Substitutions in a nanobody against ribosomal protein bS20

The target is bS20, a protein of the small ribosomal subunit, from Bdellovibrionota. Its sequence, which may cover only one domain, is: MANHKSSVKRAKQEKKRRMTNKTKTAASRTAVKALRAAVSKGDVAEARTLLVKAQSLLAKLAKSPAMKKQTASRKTSRLTKLVASINK

The site is mostly helical and combines hydrophobic side chains with arginines and lysines. The binder is a nanobody of 125 residues, which starts as: EVQLLESGGGLVQPGGSLRLSCAASGRIDDDFVVGWFRQAPGKGREFVATIVLEFDVTYYGDSVKGRFTISRDNSKNTAYLQMNSLRAEDTAVYYCAAVTYSRLRTIRVGNYDYWGQGTQVTVSS

Modelled complex:
């Protein structure tokens, strides 16, 4: 009885974890896409706001197997520079 | 070292169109930023357009926004500037410039490392 319940709990945790990583990946892509659009418009204030959101989502994603920490750090650094490049 | 060569300049009537090309020696990969600048007689160099290749992000000077389009052709190692609705004030020597993303500071400032020799665009009424 206990082994069956613990197996069901583990299966639910794996499914929830997989859905959370997929959602984090989609959220990070959406945030980066919005950031690119703000940069193209030259909207520095919107771009800075969206940069903070994108950085937070990439950092959360890098805590999982979905993205290596080095990859997230490189993406974050390059996005930060992108926003700075339109700031005069 | 990257070498840039502009082409496609010429004489055109107001309201006309021209397409400038910037051919690069070697491969300009996604680590590069390509820009177009122009210099009219007796004036300083003016920012026209930029494409940040990694993100496919374009940015335009206010005087050309809506009329000019920067693009690139990955297979030909070439950037383009499509210039529509040309006006007399667009008359200038147009320069292609490039810089690696890591060295870029400000898109609108001509602190690019590589420059072409320029192509003349003349819009005469």

All structures and outcomes here come from computation, not from experiment. Residues are numbered sequentially along each chain, without an antibody numbering scheme.

At the start, the binder's CDR1 loop forms salt bridges with target R74 and R78. CDR2 reaches from target R36, V39, S40 and G42 across to R78, L79 and L82, while CDR3 lies along target R78, K81, L82 and S85. Each candidate is made from the best design so far and compared with it.

The first candidate is V52->I in CDR2, where valine rests against target L82. Under this substitution, predicted affinity goes down, and valine stays. No reliable bound arrangement emerges, so there are no contacts to explain the loss. The extra methylene may be awkward to fit among the starting design's side chains.

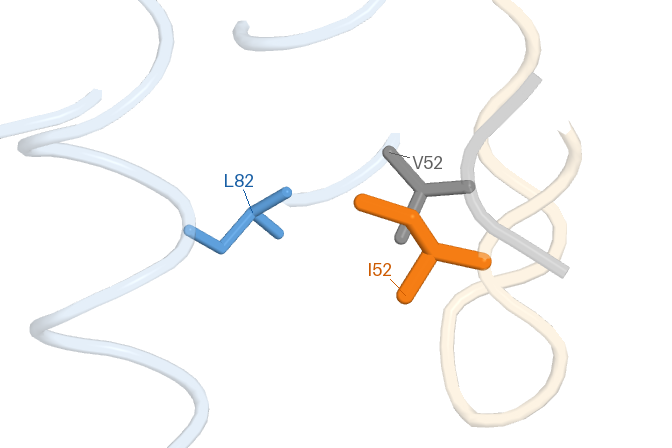
V52->I is shown beside target L82, with the old side chain in gray, the new one in orange and the target in blue. Dashes in these pictures mark polar contacts in a single prediction; the text goes by what most predictions agree on, which may be fewer bonds.

Here Y101->F is examined, at a CDR3 tyrosine that lies against target R78, K81 and L82 and hydrogen bonds to the backbone of R78 and L82. Predicted binding is enhanced, and F101 is carried forward. Phenylalanine touches the same residues without the hydrogen bonds, which suggests that packing matters more here than the hydroxyl.

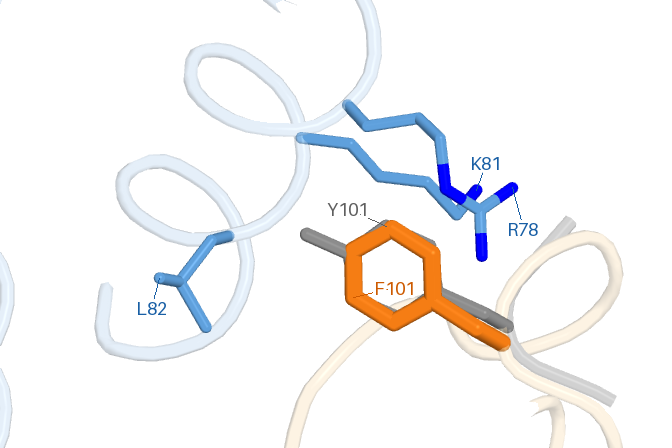
Y101->F is shown with target R78, K81 and L82.

In CDR2, the backbone of T58 hydrogen bonds to target S40. If we introduce T58->P, we see much looser modelled binding, so threonine remains. The nanobody cannot be placed with confidence. Proline lacks an amide hydrogen and restricts backbone angles, either of which could disrupt this attachment.

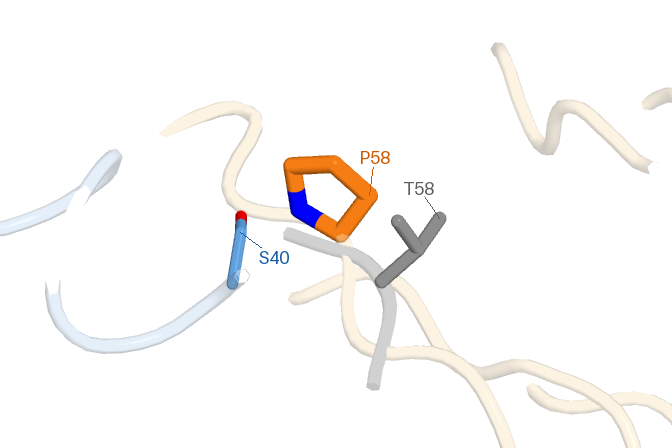
T58->P is shown with target S40.

Y59->V shrinks a CDR2 residue whose ring rests on target G42. Relative to the best design so far, it strengthens the predicted association and is kept alongside F101. Valine only grazes target V39 and S40, so new contacts hardly explain the gain. Removing the bulky ring may let the surrounding loop settle more comfortably.

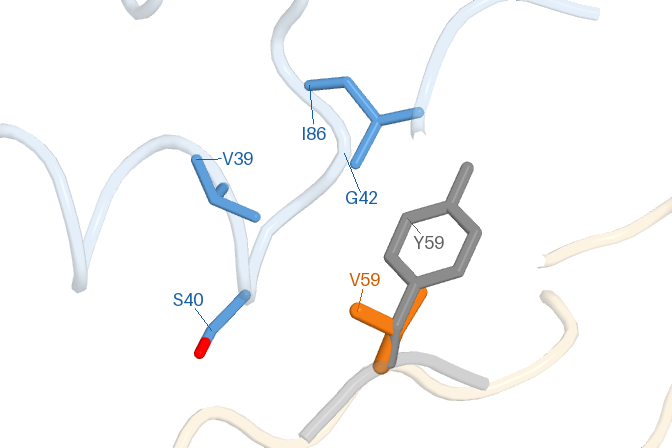
Y59->V is shown with target V39, S40, G42 and I86.

F101->Y returns the hydroxyl to the binder ring that lies against target R78, K81 and L82. Under this substitution, computed affinity holds about steady, and F101 stays. The hydrogen bonds to the target backbone return with no evident benefit, perhaps because they only repay the cost of taking the hydroxyl out of water. Phenylalanine's earlier advantage is not seen with V59 present.

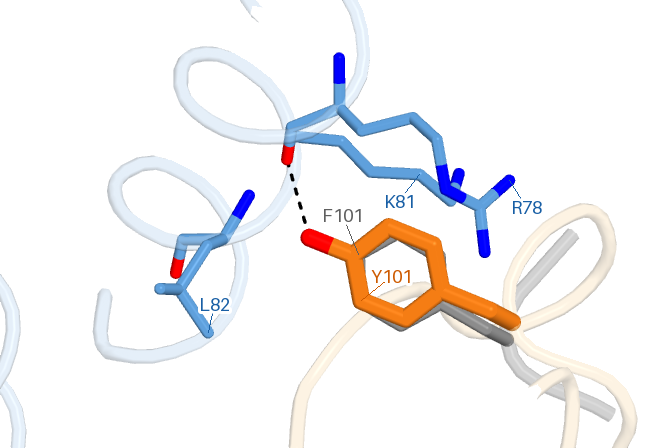
F101->Y is shown with target R78, K81 and L82.

Here F55->I is examined, replacing a CDR2 ring nestled against target R78, L79 and L82. Predicted binding is greatly diminished, and the candidate is dropped. It yields no dependable complex. Isoleucine is hydrophobic too, so the patch probably needs the reach or flat shape of phenylalanine.

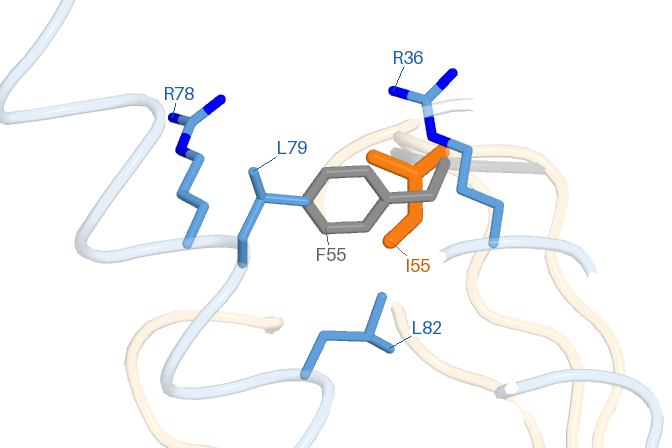
F55->I is shown with target R36, R78, L79 and L82.

L104 in CDR3 leans on target S85, and its backbone hydrogen bonds to target K81. If we introduce L104->Q, we see far looser predicted binding, and leucine is retained. The binding geometry becomes uncertain. Glutamine could in principle make the same backbone bond, so its polar side chain may be disturbing local packing or the loop's shape.

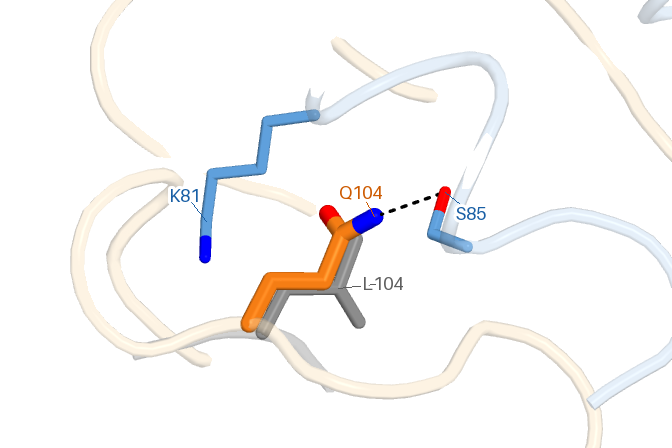
L104->Q is shown with target K81 and S85.

R108->F replaces a CDR3 arginine that sits against K88, the last residue of the target sequence. Compared with the best design so far, it strengthens the modelled association and joins V59 and F101. The ring spreads across target I86, N87 and K88. The gain plausibly comes from broader packing, and perhaps from removing a positive charge beside a lysine.

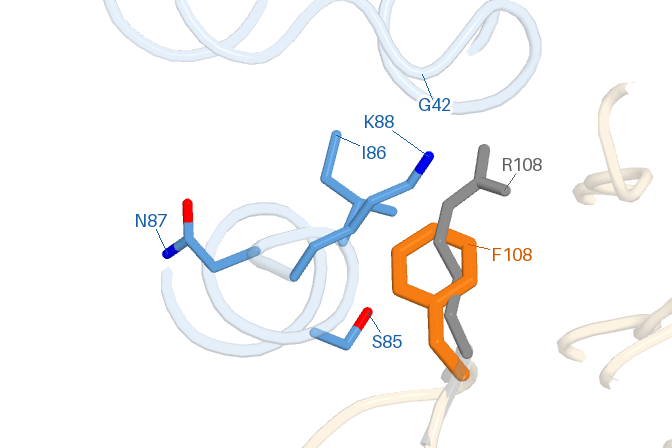
R108->F is shown with target G42, S85, I86, N87 and K88.

F101->S puts a small polar residue where the binder's ring covers target R78, K81 and L82. Under this substitution, predicted affinity falls steeply, so F101 remains. Serine makes only glancing contact with R78 and K81. It is probably too short to cover the nonpolar stems of these long, charged side chains.

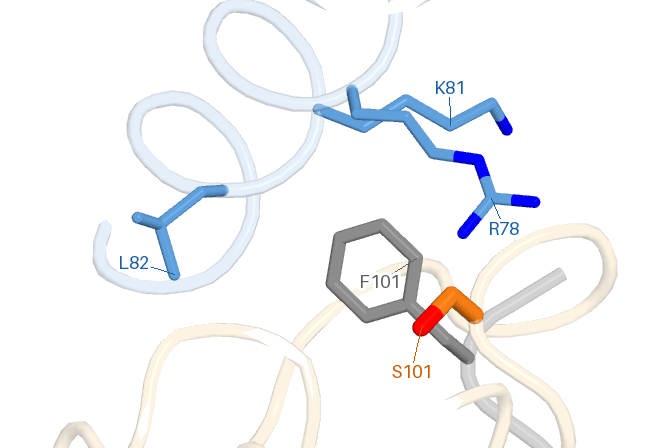
F101->S is shown with target R78, K81 and L82.

Here T106->N is examined, at a CDR3 position that just brushes target S85 and N87. Computed binding is essentially unaffected, and threonine stays. Asparagine hydrogen bonds to the backbone of target N87, but binder F108 loses its packing against that same residue. The two changes may cancel.

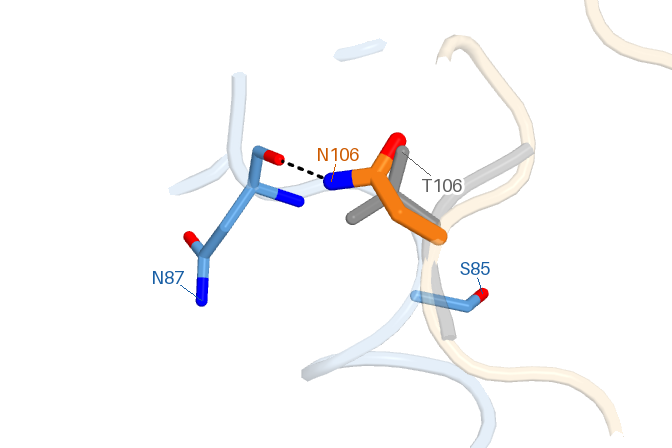
T106->N is shown with target S85 and N87.

D31 in CDR1 forms a salt bridge with target R78. If we introduce D31->H, we see roughly steady predicted binding, and the substitution is not adopted. Histidine finds no lasting target contact, and a backbone hydrogen bond from binder F55 to target R36 also disappears. These losses do not explain the even result, though they suggest that neither interaction is essential.

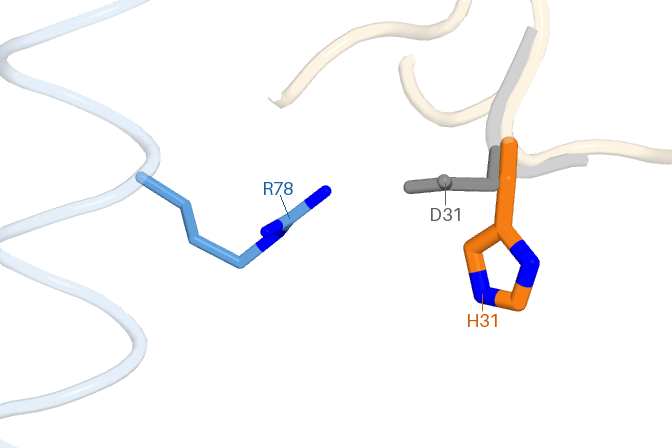
D31->H is shown with target R78.

F55->Y/F108->Q alters CDR2 and CDR3 together. Binder F55 lies against target R78, L79 and L82 and bonds through its backbone to R36, while binder F108 covers target I86, N87 and K88. Relative to the best design so far, the pair greatly weakens the predicted association and is discarded. No trustworthy placement is found. Both substitutions add polarity where a nonpolar ring was packed, but their effects cannot be separated.

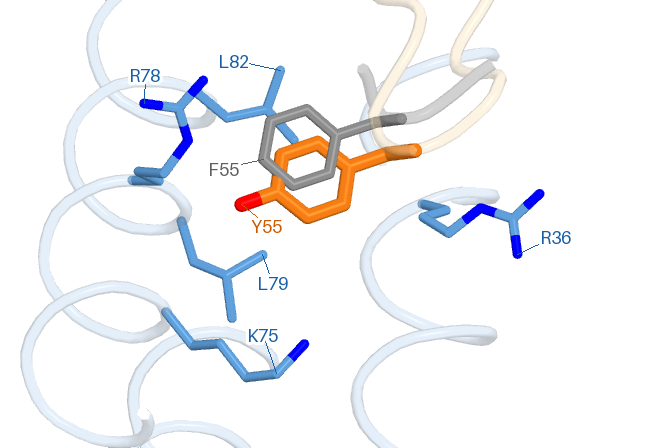
F55->Y is shown with target R36, K75, R78, L79 and L82.

D56->T changes a CDR2 residue that has no persistent contact with the target. Under this substitution, expected affinity holds about level, and aspartate stays. Threonine does not engage the target either, which is the likely reason that losing the charge matters so little.

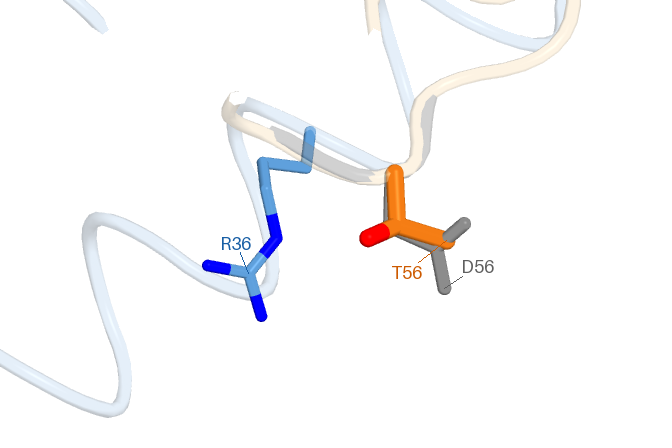
D56->T is shown with target R36.

Here S102->F is examined, at a CDR3 serine whose backbone hydrogen bonds to target K81. Modelled binding is about unchanged, so serine is retained. Phenylalanine keeps that bond and adds no packing. A large hydrophobic side chain seems to offer little unless it has a surface to meet.

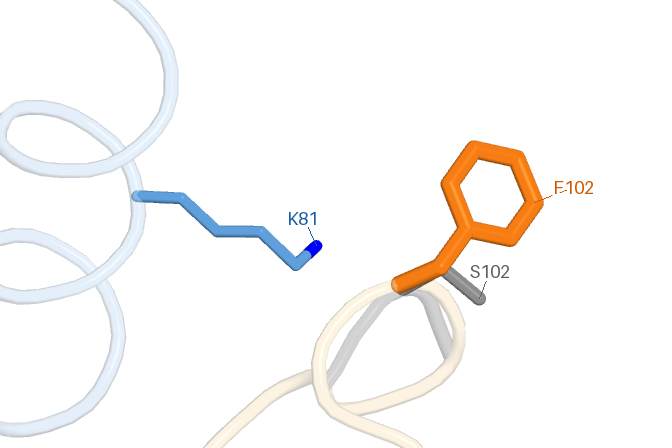
S102->F is shown with target K81.

F55->W/F101->D replaces binder rings that both touch target R78 and L82, with F55 also reaching target R36 and L79, and F101 target K81. If we introduce the pair, we see much looser computed binding, and both phenylalanines stay. The complex is too uncertain to read contacts from. Tryptophan may be too large, or aspartate too short and polar despite the positive charges nearby, but neither can be blamed alone.

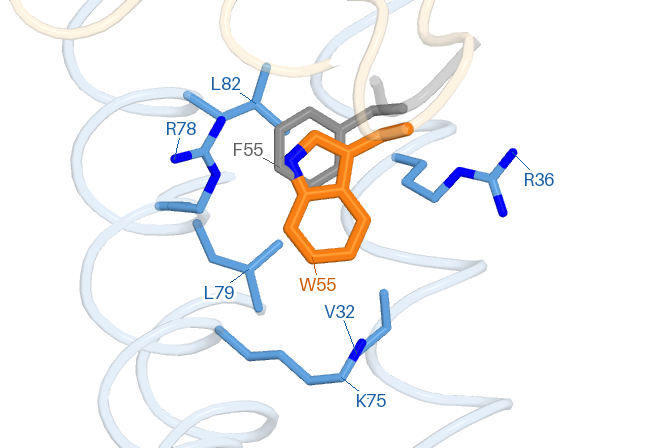
F55->W is shown with target V32, R36, K75, R78, L79 and L82.

F108->V puts a smaller hydrophobic residue where the binder's ring spans target I86, N87 and K88. Against the best design so far, it weakens the predicted association and is set aside. Valine holds no stable contact with the target. Being uncharged and nonpolar is apparently not enough, and the ring's reach seems to count.

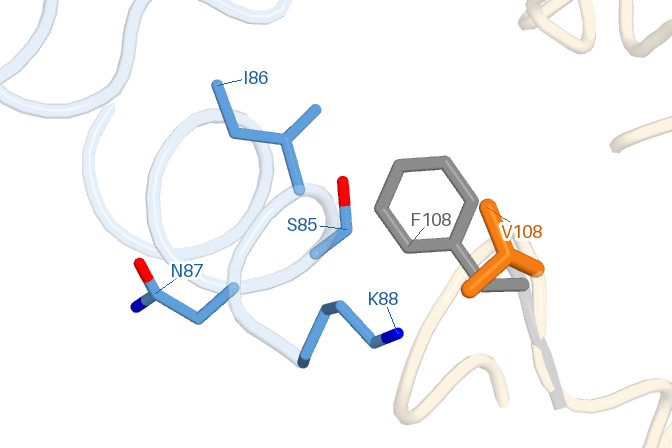
F108->V is shown with target S85, I86, N87 and K88.

I107->P changes a CDR3 residue whose backbone hydrogen bonds to the backbone of target S85. Under this substitution, predicted affinity drops sharply, and isoleucine remains. No clear binding mode is obtained. Proline probably removes the backbone pairing or bends the loop away from it.

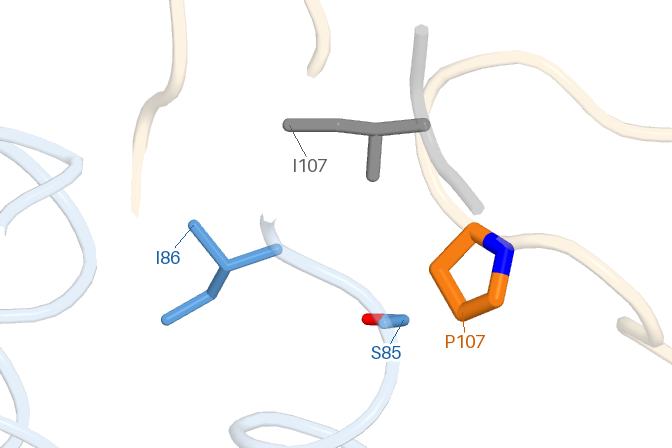
I107->P is shown with target S85 and I86.

Here I107->F is examined, at the same backbone link to target S85. Modelled binding is diminished, and isoleucine again stays. Phenylalanine preserves the bond and presses against target V39, S85 and I86, but binder L104 loses its packing on S85. The ring may crowd its neighbors at a cost greater than its new contacts repay.

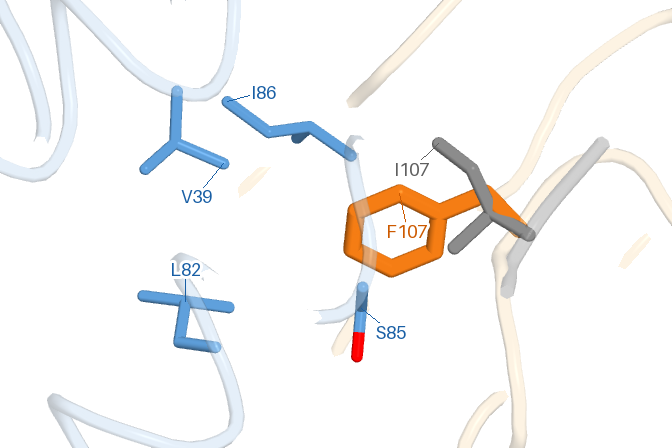
I107->F is shown with target V39, L82, S85 and I86.

V52->I/F101->L changes the binder valine that touches target L82 and the ring that covers target R78, K81 and L82. Relative to the best design so far, the pair strengthens the predicted association, and both substitutions are kept. I52 still meets L82, while L101 packs only against R78 and K81. Binder L104 loses its hydrogen bond to target K81 and its contact with S85, so the contacts alone do not explain the gain. V52->I was unfavorable by itself when position 101 held tyrosine. The smaller leucine may make room for it near target L82, but no candidate isolates either contribution in this setting.

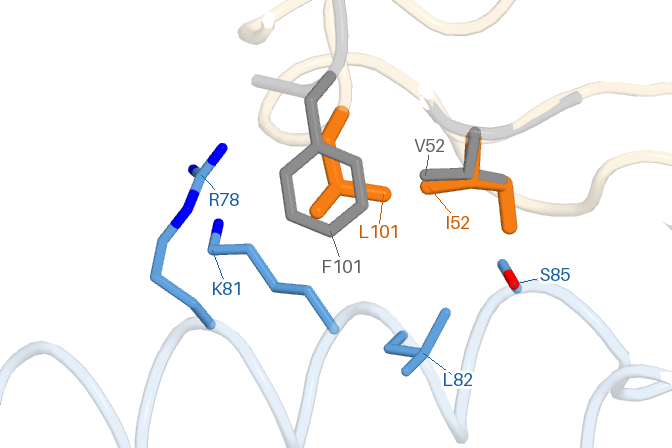
V52->I/F101->L is shown with target R78, K81, L82 and S85.

This candidate is the best overall. It differs from the start by V52->I/Y59->V/Y101->L/R108->F and is predicted to bind far better, with a confidently modelled interface. Its sequence is: EVQLLESGGGLVQPGGSLRLSCAASGRIDDDFVVGWFRQAPGKGREFVATIILEFDVTVYGDSVKGRFTISRDNSKNTAYLQMNSLRAEDTAVYYCAAVTLSRLRTIFVGNYDYWGQGTQVTVSS

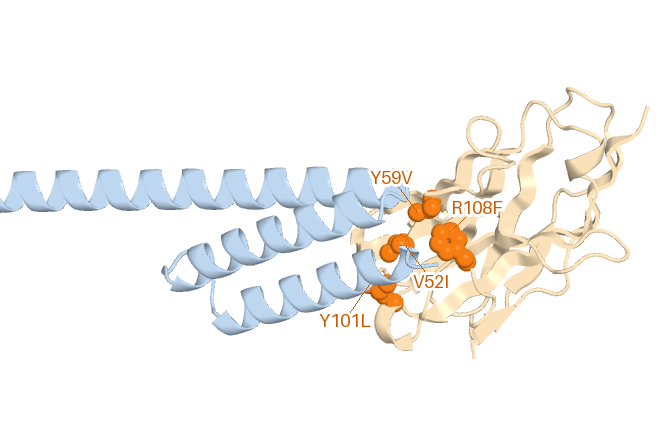
The whole final complex is shown with the target in pale blue, the binder in pale orange and the side chains that differ from the start as orange spheres.

The predictions favor a binder that covers the target's helical face around R78, L79, K81 and L82 with well-fitted nonpolar side chains. Binder position 55 does best with phenylalanine among the residues tried. Position 101 needs a substantial packing side chain, either an aromatic ring or leucine paired with isoleucine at 52. Phenylalanine at 108 extends the interface over target I86, N87 and K88, while valine is preferred to tyrosine at binder position 59, and leucine to glutamine at 104.

The favored designs also keep backbone hydrogen bonds from binder T58 to target S40 and from binder I107 to target S85. Binder D31 and E54 pair with target R78, although D31 appears dispensable and E54 is untested. Binder positions 56, 102 and 106 tolerate the substitutions tried without gaining from them. In the binder, the predictions argue against proline at 58 or 107, a bulky ring at 107, and small side chains at 101 or 108 that fall short of the target's surface.